Editing a minibinder against an Amycolatopsis Crp/Fnr family transcriptional regulator

Target sequence: MNHGPTWRDPVPESEPGAFWATLSLDDRRAMSAAGTPRSVPRAAEICRQGRPSSTVHLLCTGSAEVFRQDADGIRTILARRRPGQLIGEMSAVDGSPASATVRTLSASVFLVLPAARFVELCHARPGITWTVLRTAVARLRDSDDQRQQYRLDVRKRTILCLLSIAEDARSEDTHSRVPVTLTQQQLADMVPASLPSVTRILEDLRDVGALHTGRGRMVIETDRLRSLVRPGS

Starting binder: MDKELDELLPLPGMSNKVVYELLKLMFPFVREQEEGKMKKAEKRVANFLKAAIKERRKNPGMSDKEIIKLFKKFYKKYLQ

Predicted structure:
């Protein structure tokens, strides 16, 4: 710590290249002075889709997910937030309602700023404005890749969950076909994932011969299923 | 090519006021990309910025107000 004993960086392990990591020390101090630390438990909403936002949150420790819910109630996971990233800055700058819901995935600490105070900082400090612009552009670069990676993570987690269930149920022979008693809702709870996501993944897995389903039962083709998560990546 | 925006982003000769207004202008486009409604978003933004910067270079005496108007014009052309 180069700045004396009275200031500690609230984001000790910021993601490299994130908003916080690319601010100057003076700008980080100004942000810290303008905000209030707040502890937030797991599974808490920081902002809600469609609601106005009066605050900007800097994620200091922990993690959060970003999702939208459509008119049919189906949730789409858009991104994860990691330490050093902002939440609510777009709404603070242009006044629009939140475009997505942000919910914590773990106990987290945020630095919370009133939206008006954040805007004042942007006007007073070009480094903050510039860094917000740079991270907005970086979001454009990564957005499709992040959504594709997150969707693959849910599919991969579902496959690994099925393999674990099959291994527990196997009777110690070399059989690659393992019957299990499992509903789609039970699988969704175990992954975890939404029922619609699991339903789509199971349809895809049936289509490629990795499992077969009946009422409350599945037959898992373990060798086929393993081939789908083996790295070629 | 994947570094093209990084080279354009310094926006030399532009005031904080201009940069802030560009930020406000771009946020609707960023939201559409986050909602999955956009393809080739990075390239479209790079083309937008290149066009605006090139046009600004033809008249280096542009005021902040004129530069903001230029960005709004090119936003319509390239990003809408």
């Amino acid at each position: 710590m180069n700045h004396g004993p009275t200031w500690r960086d609230p984001v000790p392990e910021s993601e490299p290249g994130a908003f916080w990591a690319t601010l100057s020390l003076d700008d980080r101090r100004a942000m810290s002075a303008a905000g209030t630390p707040r502890s937030v438990p797991r599974a808490a909403e920081i902002c809600r889709q469609g609601r106005p936002s009066s605050t900007v949150h800097l994620l200091c420790t922990g993690s959060a997910e970003v999702f939208r819910q459509d008119a049919d109630g189906i949730r789409t996971i858009l991104a994860r937030r990691r330490p050093g990233q902002l939440i609510g800055e777009m709404s603070a700058v242009d006044g629009s309602p939140a475009s997505a819901t942000v919910r914590t995935l773990s106990a987290s600490v945020f630095l919370v700023l009133p939206a008006a105070r954040f805007v004042e900082l942007c006007h007073a400090r070009p480094g903050i404005t510039w860094t917000v612009l740079r991270t907005a552009v970086a979001r454009l670069r990564d957005s499709d890749d992040q959504r594709q990676q997150y969707r693959l993570d849910v599919r991969k987690r579902t496959i690994l969950c099925l393999l674990s269930i099959a291994e527990d149920a196997r009777s110690e022979d070399t059989h690659s076909r393992v019957p299990v008693t499992l509903t789609q809702q039970q699988l969704a709870d175990m992954v975890p994932a939404s029922l619609p996501s699991v339903t789509r993944i199971l349809e895809d897995l049936r289509d490629v011969g990795a499992l077969h389903t009946g009422r409350g039962r599945m037959v898992i083709e373990t060798d086929r299923l393993r081939s789908l998560v083996r790295p070629g990546s | 090519m994947d570094k093209e925006l990084d080279e354009l982003l310094p926006l030399p000769g532009m005031s904080n006021k201009v940069v802030y207004e560009l930020l406000k202008l771009m946020f609707p486009f960023v939201r559409e990309q986050e909602e999955g409604k956009m393809k080739k978003a990075e390239k479209r933004v790079a083309n937008f910025l290149k066009a605006a910067i090139k046009e600004r270079r033809k008249n280096p005496g542009m005021s902040d107000k004129e530069i903001i108007k230029l960005f709004k014009k090119f936003y319509k052309k390239y990003l809408q």

All structures and binding effects described here were computed rather than measured.

Step 1, L23→R/V45→I, made predicted binding far weaker. The binder's L23 in helix 2 had rested against target V132 and L133, and its V45 in helix 3 against target L140. The edited binder could not be placed reliably. A charge forced into a hydrophobic patch was the likelier cause, although the edits were not tested apart.

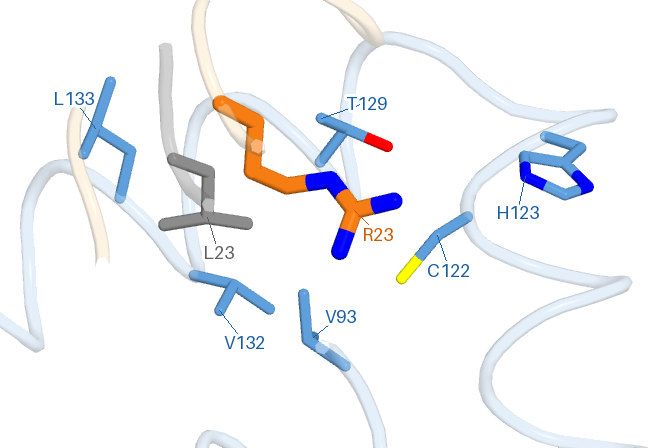
L23→R near target V93, V132 and L133, with the old side chain gray, the new one orange and target residues blue. Dashes in these pictures mark polar contacts in a single prediction; some don't hold up in repeat predictions, and the text doesn't count them.

With M26→L in step 2, predicted binding was essentially unchanged. This helix 2 methionine had packed against target L133, which the shorter, branched leucine only grazed. That contact apparently contributed little, and the starting binder remained the working design.

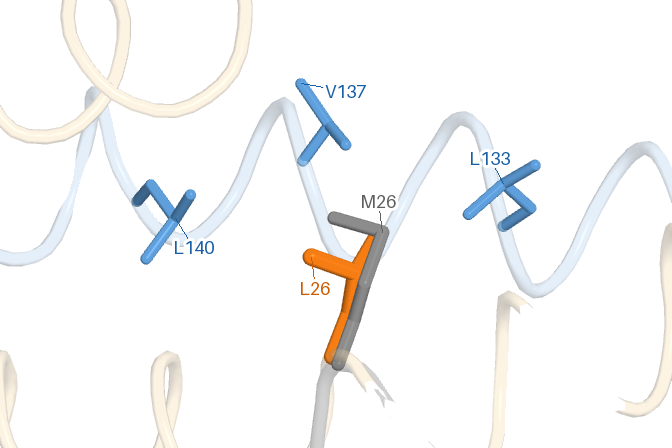
M26→L beside target L133, V137 and L140.

Step 3 tried N16→R/F27→M in helix 2, and predicted binding was weaker. Binder N16 had hydrogen-bonded to target T129 and the backbone of C122 and H123, whereas arginine kept only the packing against P126. Methionine at 27 retained the phenylalanine's contacts with target M90 and V93 and also reached D94. The lost hydrogen bonds were a plausible cause, and neither edit was kept.

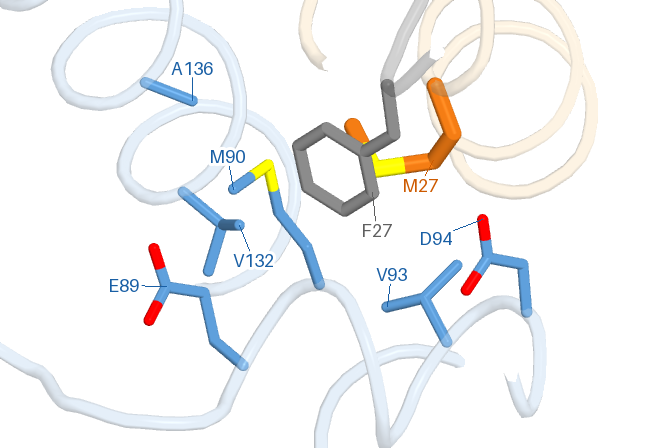
F27→M among target M90, V93, D94 and A136.

Predicted binding also weakened in step 4, with V30→T/R31→L in helix 2. Binder R31 had formed a salt bridge with target D94 and a hydrogen bond with S96, while leucine merely lay against S99. Threonine at 30 still touched target L140 but traded M90 for A136, bringing a hydroxyl into nonpolar surroundings. Either change could have been costly, and the pair was dropped.

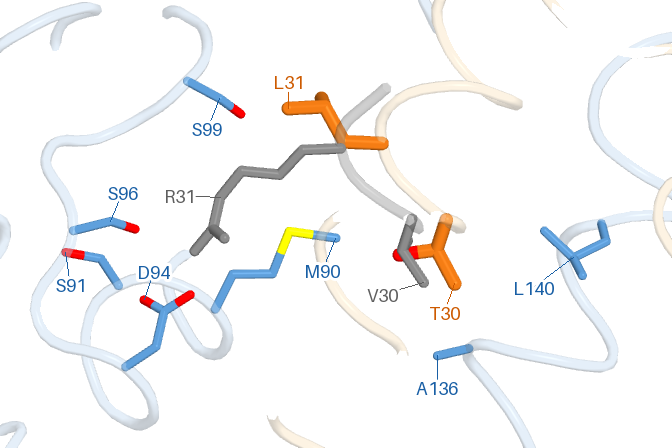
V30→T/R31→L near target M90, D94, S96 and L140.

Step 5 combined N16→G with R31→K and gave weaker predicted binding. Lysine preserved the bonds to target D94 and S96, but glycine had no side chain to bond with C122, H123 or T129. The binder's helix 1 also lost packing on target R134 and V137. This pointed toward glycine without clearing lysine, and both were discarded.

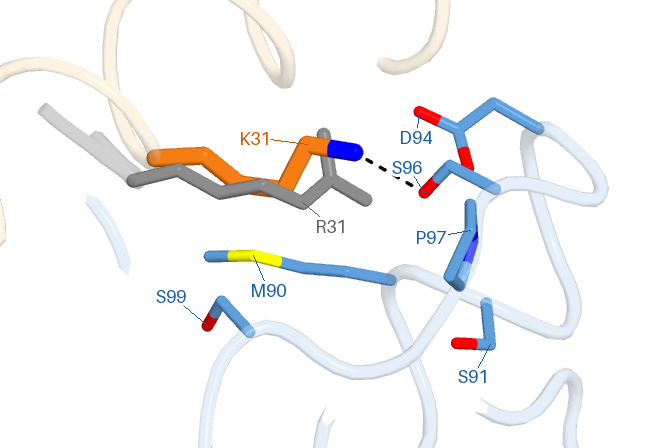
R31→K beside target M90, D94 and S96.

In step 6, R31→T alone weakened predicted binding and was set aside. Threonine only brushed target M90 and S99, and the bonds to D94 and S96 disappeared. The position seemed to need a long, positively charged side chain to reach that aspartate.

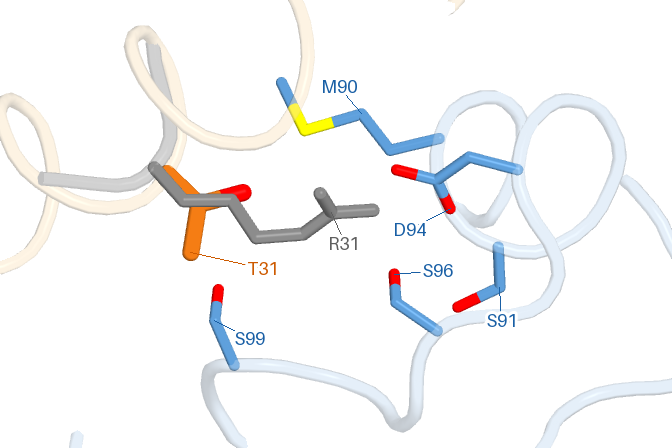
R31→T near target D94, S96 and S99.

F29→Y, in step 7, left predicted binding about level. Both rings packed from helix 2 against target L140, and the added hydroxyl found no target partner. Binder Q33 lost a backbone hydrogen bond to target R147 at no evident cost. The working design kept phenylalanine.

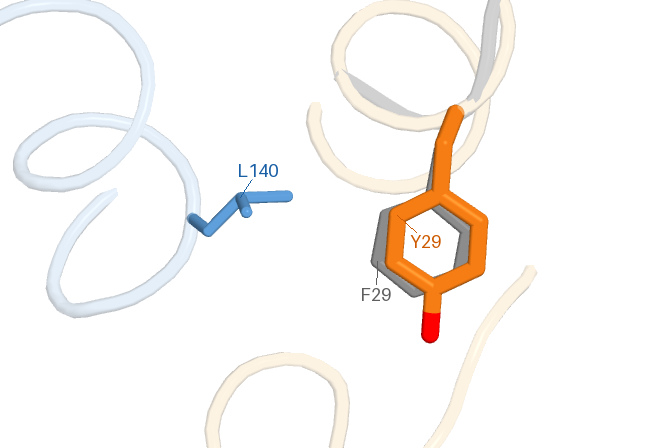
F29→Y beside target L140.

Step 8 introduced V19→S/E42→W, with little change in predicted binding. Serine in helix 2 gave up most of the valine's contact with target T129. In helix 3, tryptophan replaced a salt bridge to target R141 with packing on V137 and R141, while binder D2 and E4 took up pairing with that arginine. Gains and losses may have cancelled, and the edits were not adopted.

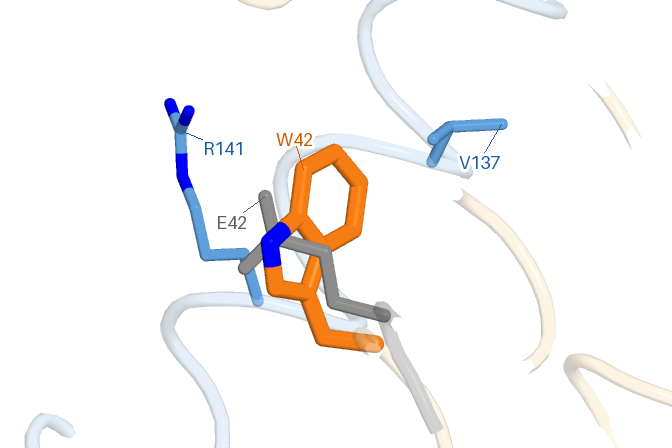
E42→W near target V137 and R141.

For N16→Q in step 9, predicted binding came out weaker. Glutamine kept the contacts with target C122, P126 and T129 but lost the hydrogen bond to the H123 backbone. Since it carries the same amide on a longer chain, the result suggested that asparagine's exact reach mattered. N16 stayed.

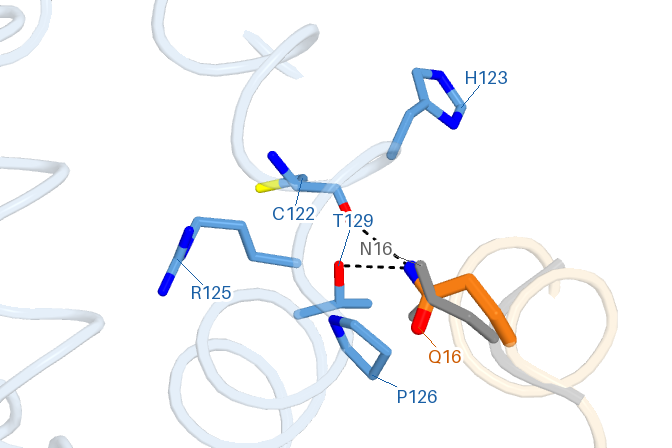
N16→Q among target C122, H123, P126 and T129.

Step 10 paired E35→L in helix 2 with E42→K in helix 3, and predicted binding was stronger. The glutamates had formed salt bridges with target R68 and R141, respectively. Leucine instead packed on R68 and L78, while lysine lay along A138, L140 and R141 and hydrogen-bonded to the A138 backbone. The added packing may have outweighed the lost bridges and the like charge near R141, though neither edit could be credited alone. Both entered the working design.

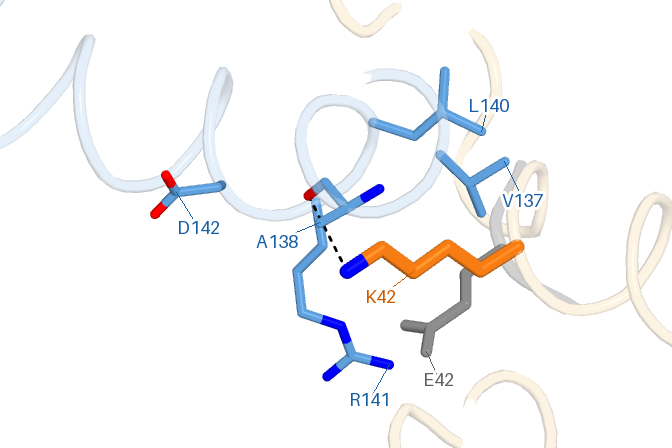
E42→K near target A138, L140 and R141.

V30→F/K42→M followed in step 11 and weakened predicted binding. Valine had touched target M90 and A136, whereas phenylalanine left M90 and lay against L133, A136, V137 and L140. Methionine packed on target V137, L140 and R141 but could not supply lysine's hydrogen bond to A138. The ring's bulk or the missing bond could have been responsible, and neither edit was retained.

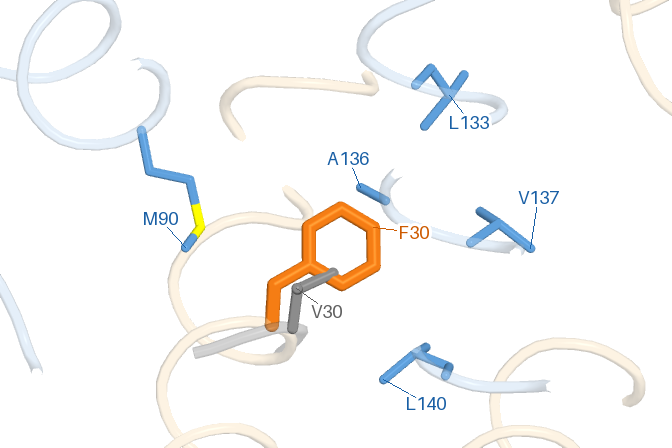
V30→F among target M90, L133, A136 and L140.

In step 12, L22→S/E34→I in helix 2 made predicted binding much weaker. Leucine and serine at 22 both only skimmed target L133. Isoleucine at 34 lost the glutamate's hydrogen bond to target S99, leaving a backbone bond to R147. Removing an acid from an arginine-rich area may have hurt, but the contacts did not account for so large a drop. The pair was rejected.

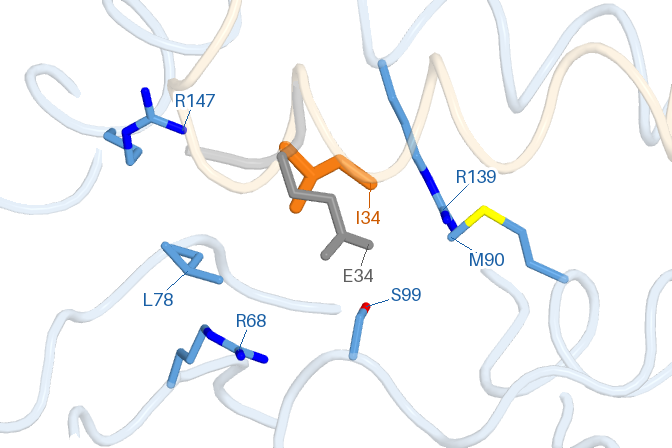
E34→I near target S99, R139 and R147.

Step 13 brought P28→S/V30→L into helix 2, and predicted binding strengthened. Proline had scarcely touched target D94, and serine made no lasting target contact. Leucine at 30 kept the valine's contact with target M90 and extended to R139 and L140, while binder M26 settled against target L133 and V137. Leucine may have filled the space better, and removing a mid-helix proline may have steadied the helix. Both edits were carried forward, their separate effects unresolved.

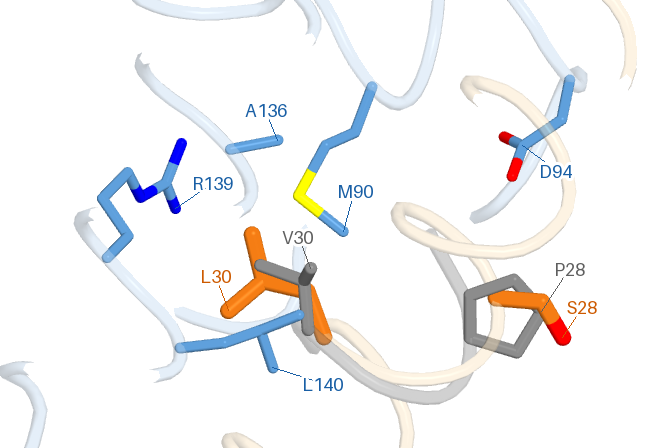
P28→S/V30→L near target M90, D94, R139 and L140.

Predicted binding was stronger again with R57→K in step 14, and the edit joined the working design. Neither side chain at this helix 3 position held any steady contact with the target. Binder L9 gained packing on target L133, but the contacts offered no direct explanation for the improvement.

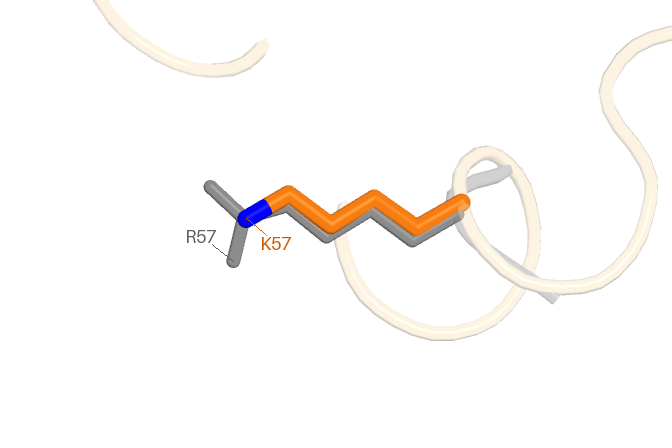
R57→K, with no target residue close enough to be drawn.

Step 15, L35→D, gave weaker predicted binding and was not kept. The leucine had by then been only grazing target R68, and aspartate formed a salt bridge with it. Elsewhere, binder D2 and E4 lost their bridges to target R141 as helix 1 rearranged its contacts. The new bridge, like the one from the original glutamate, apparently brought no net advantage.

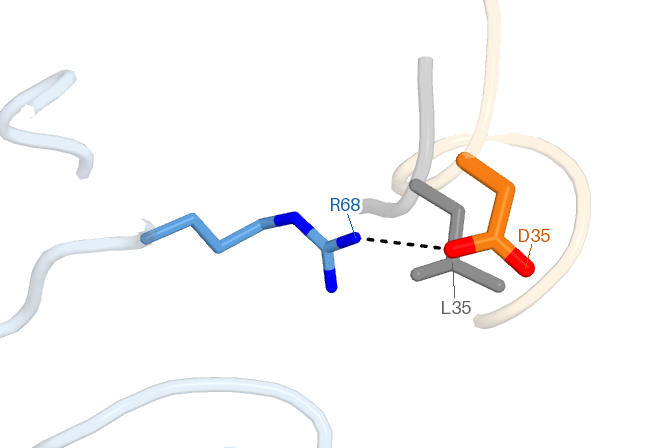
L35→D beside target R68.

With N16→W/L49→V in step 16, predicted binding was far weaker. Tryptophan lay against target H123 and P126 without any of the asparagine's hydrogen bonds. Valine in helix 3 lost the leucine's faint contact with target V137 and R141, and binder D6 lost a salt bridge to target R134. The result matched the other replacements of N16, though valine may have contributed. Both edits were dropped.

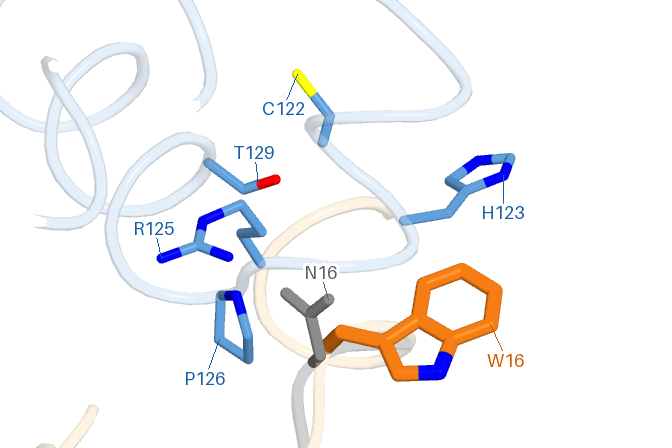
N16→W near target C122, H123, P126 and T129.

The best design was the one from step 14, carrying P28→S/V30→L/E35→L/E42→K/R57→K. Its predicted binding was far stronger than the starting binder's, and its interface was modelled with confidence.

Final binder: MDKELDELLPLPGMSNKVVYELLKLMFSFLREQELGKMKKAKKRVANFLKAAIKERKKNPGMSDKEIIKLFKKFYKKYLQ

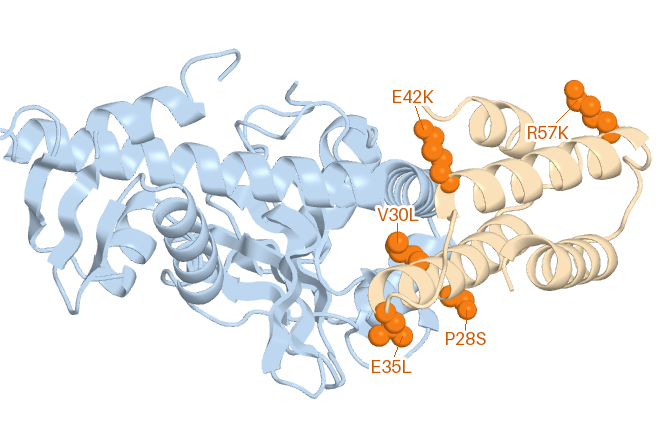
The whole final complex, with the target pale blue, the binder pale orange and side chains that differ from the start as orange spheres.

The predictions favored a binder whose helix 2 laid nonpolar side chains across target M90, V93, V132, L133, A136 and L140. Binder Y20, L23, F27 and L30 carried much of this face, supported by L5 and L9 in helix 1 and V45 in helix 3. Position 29 accepted either phenylalanine or tyrosine, and position 26 tolerated leucine in the starting design.

Around that face, the predictions favored precise polar contacts: binder N16 for target T129 and the C122 and H123 backbone, and binder R31 for target D94. The best design also placed acids at binder positions 2, 4, 6 and 34, facing target R141, R134 and R139. Leucine at 35 with lysine at 42 was preferred to the original glutamates, as was a proline-free position 28 together with leucine at 30.

The clearest things to avoid were replacing N16, even with glutamine, putting a short neutral residue at 31, and placing aspartate at 35 for the sake of a salt bridge. On the less certain evidence of paired edits, the predictions also disfavored a charge at 23, threonine or phenylalanine at 30, and isoleucine at 34.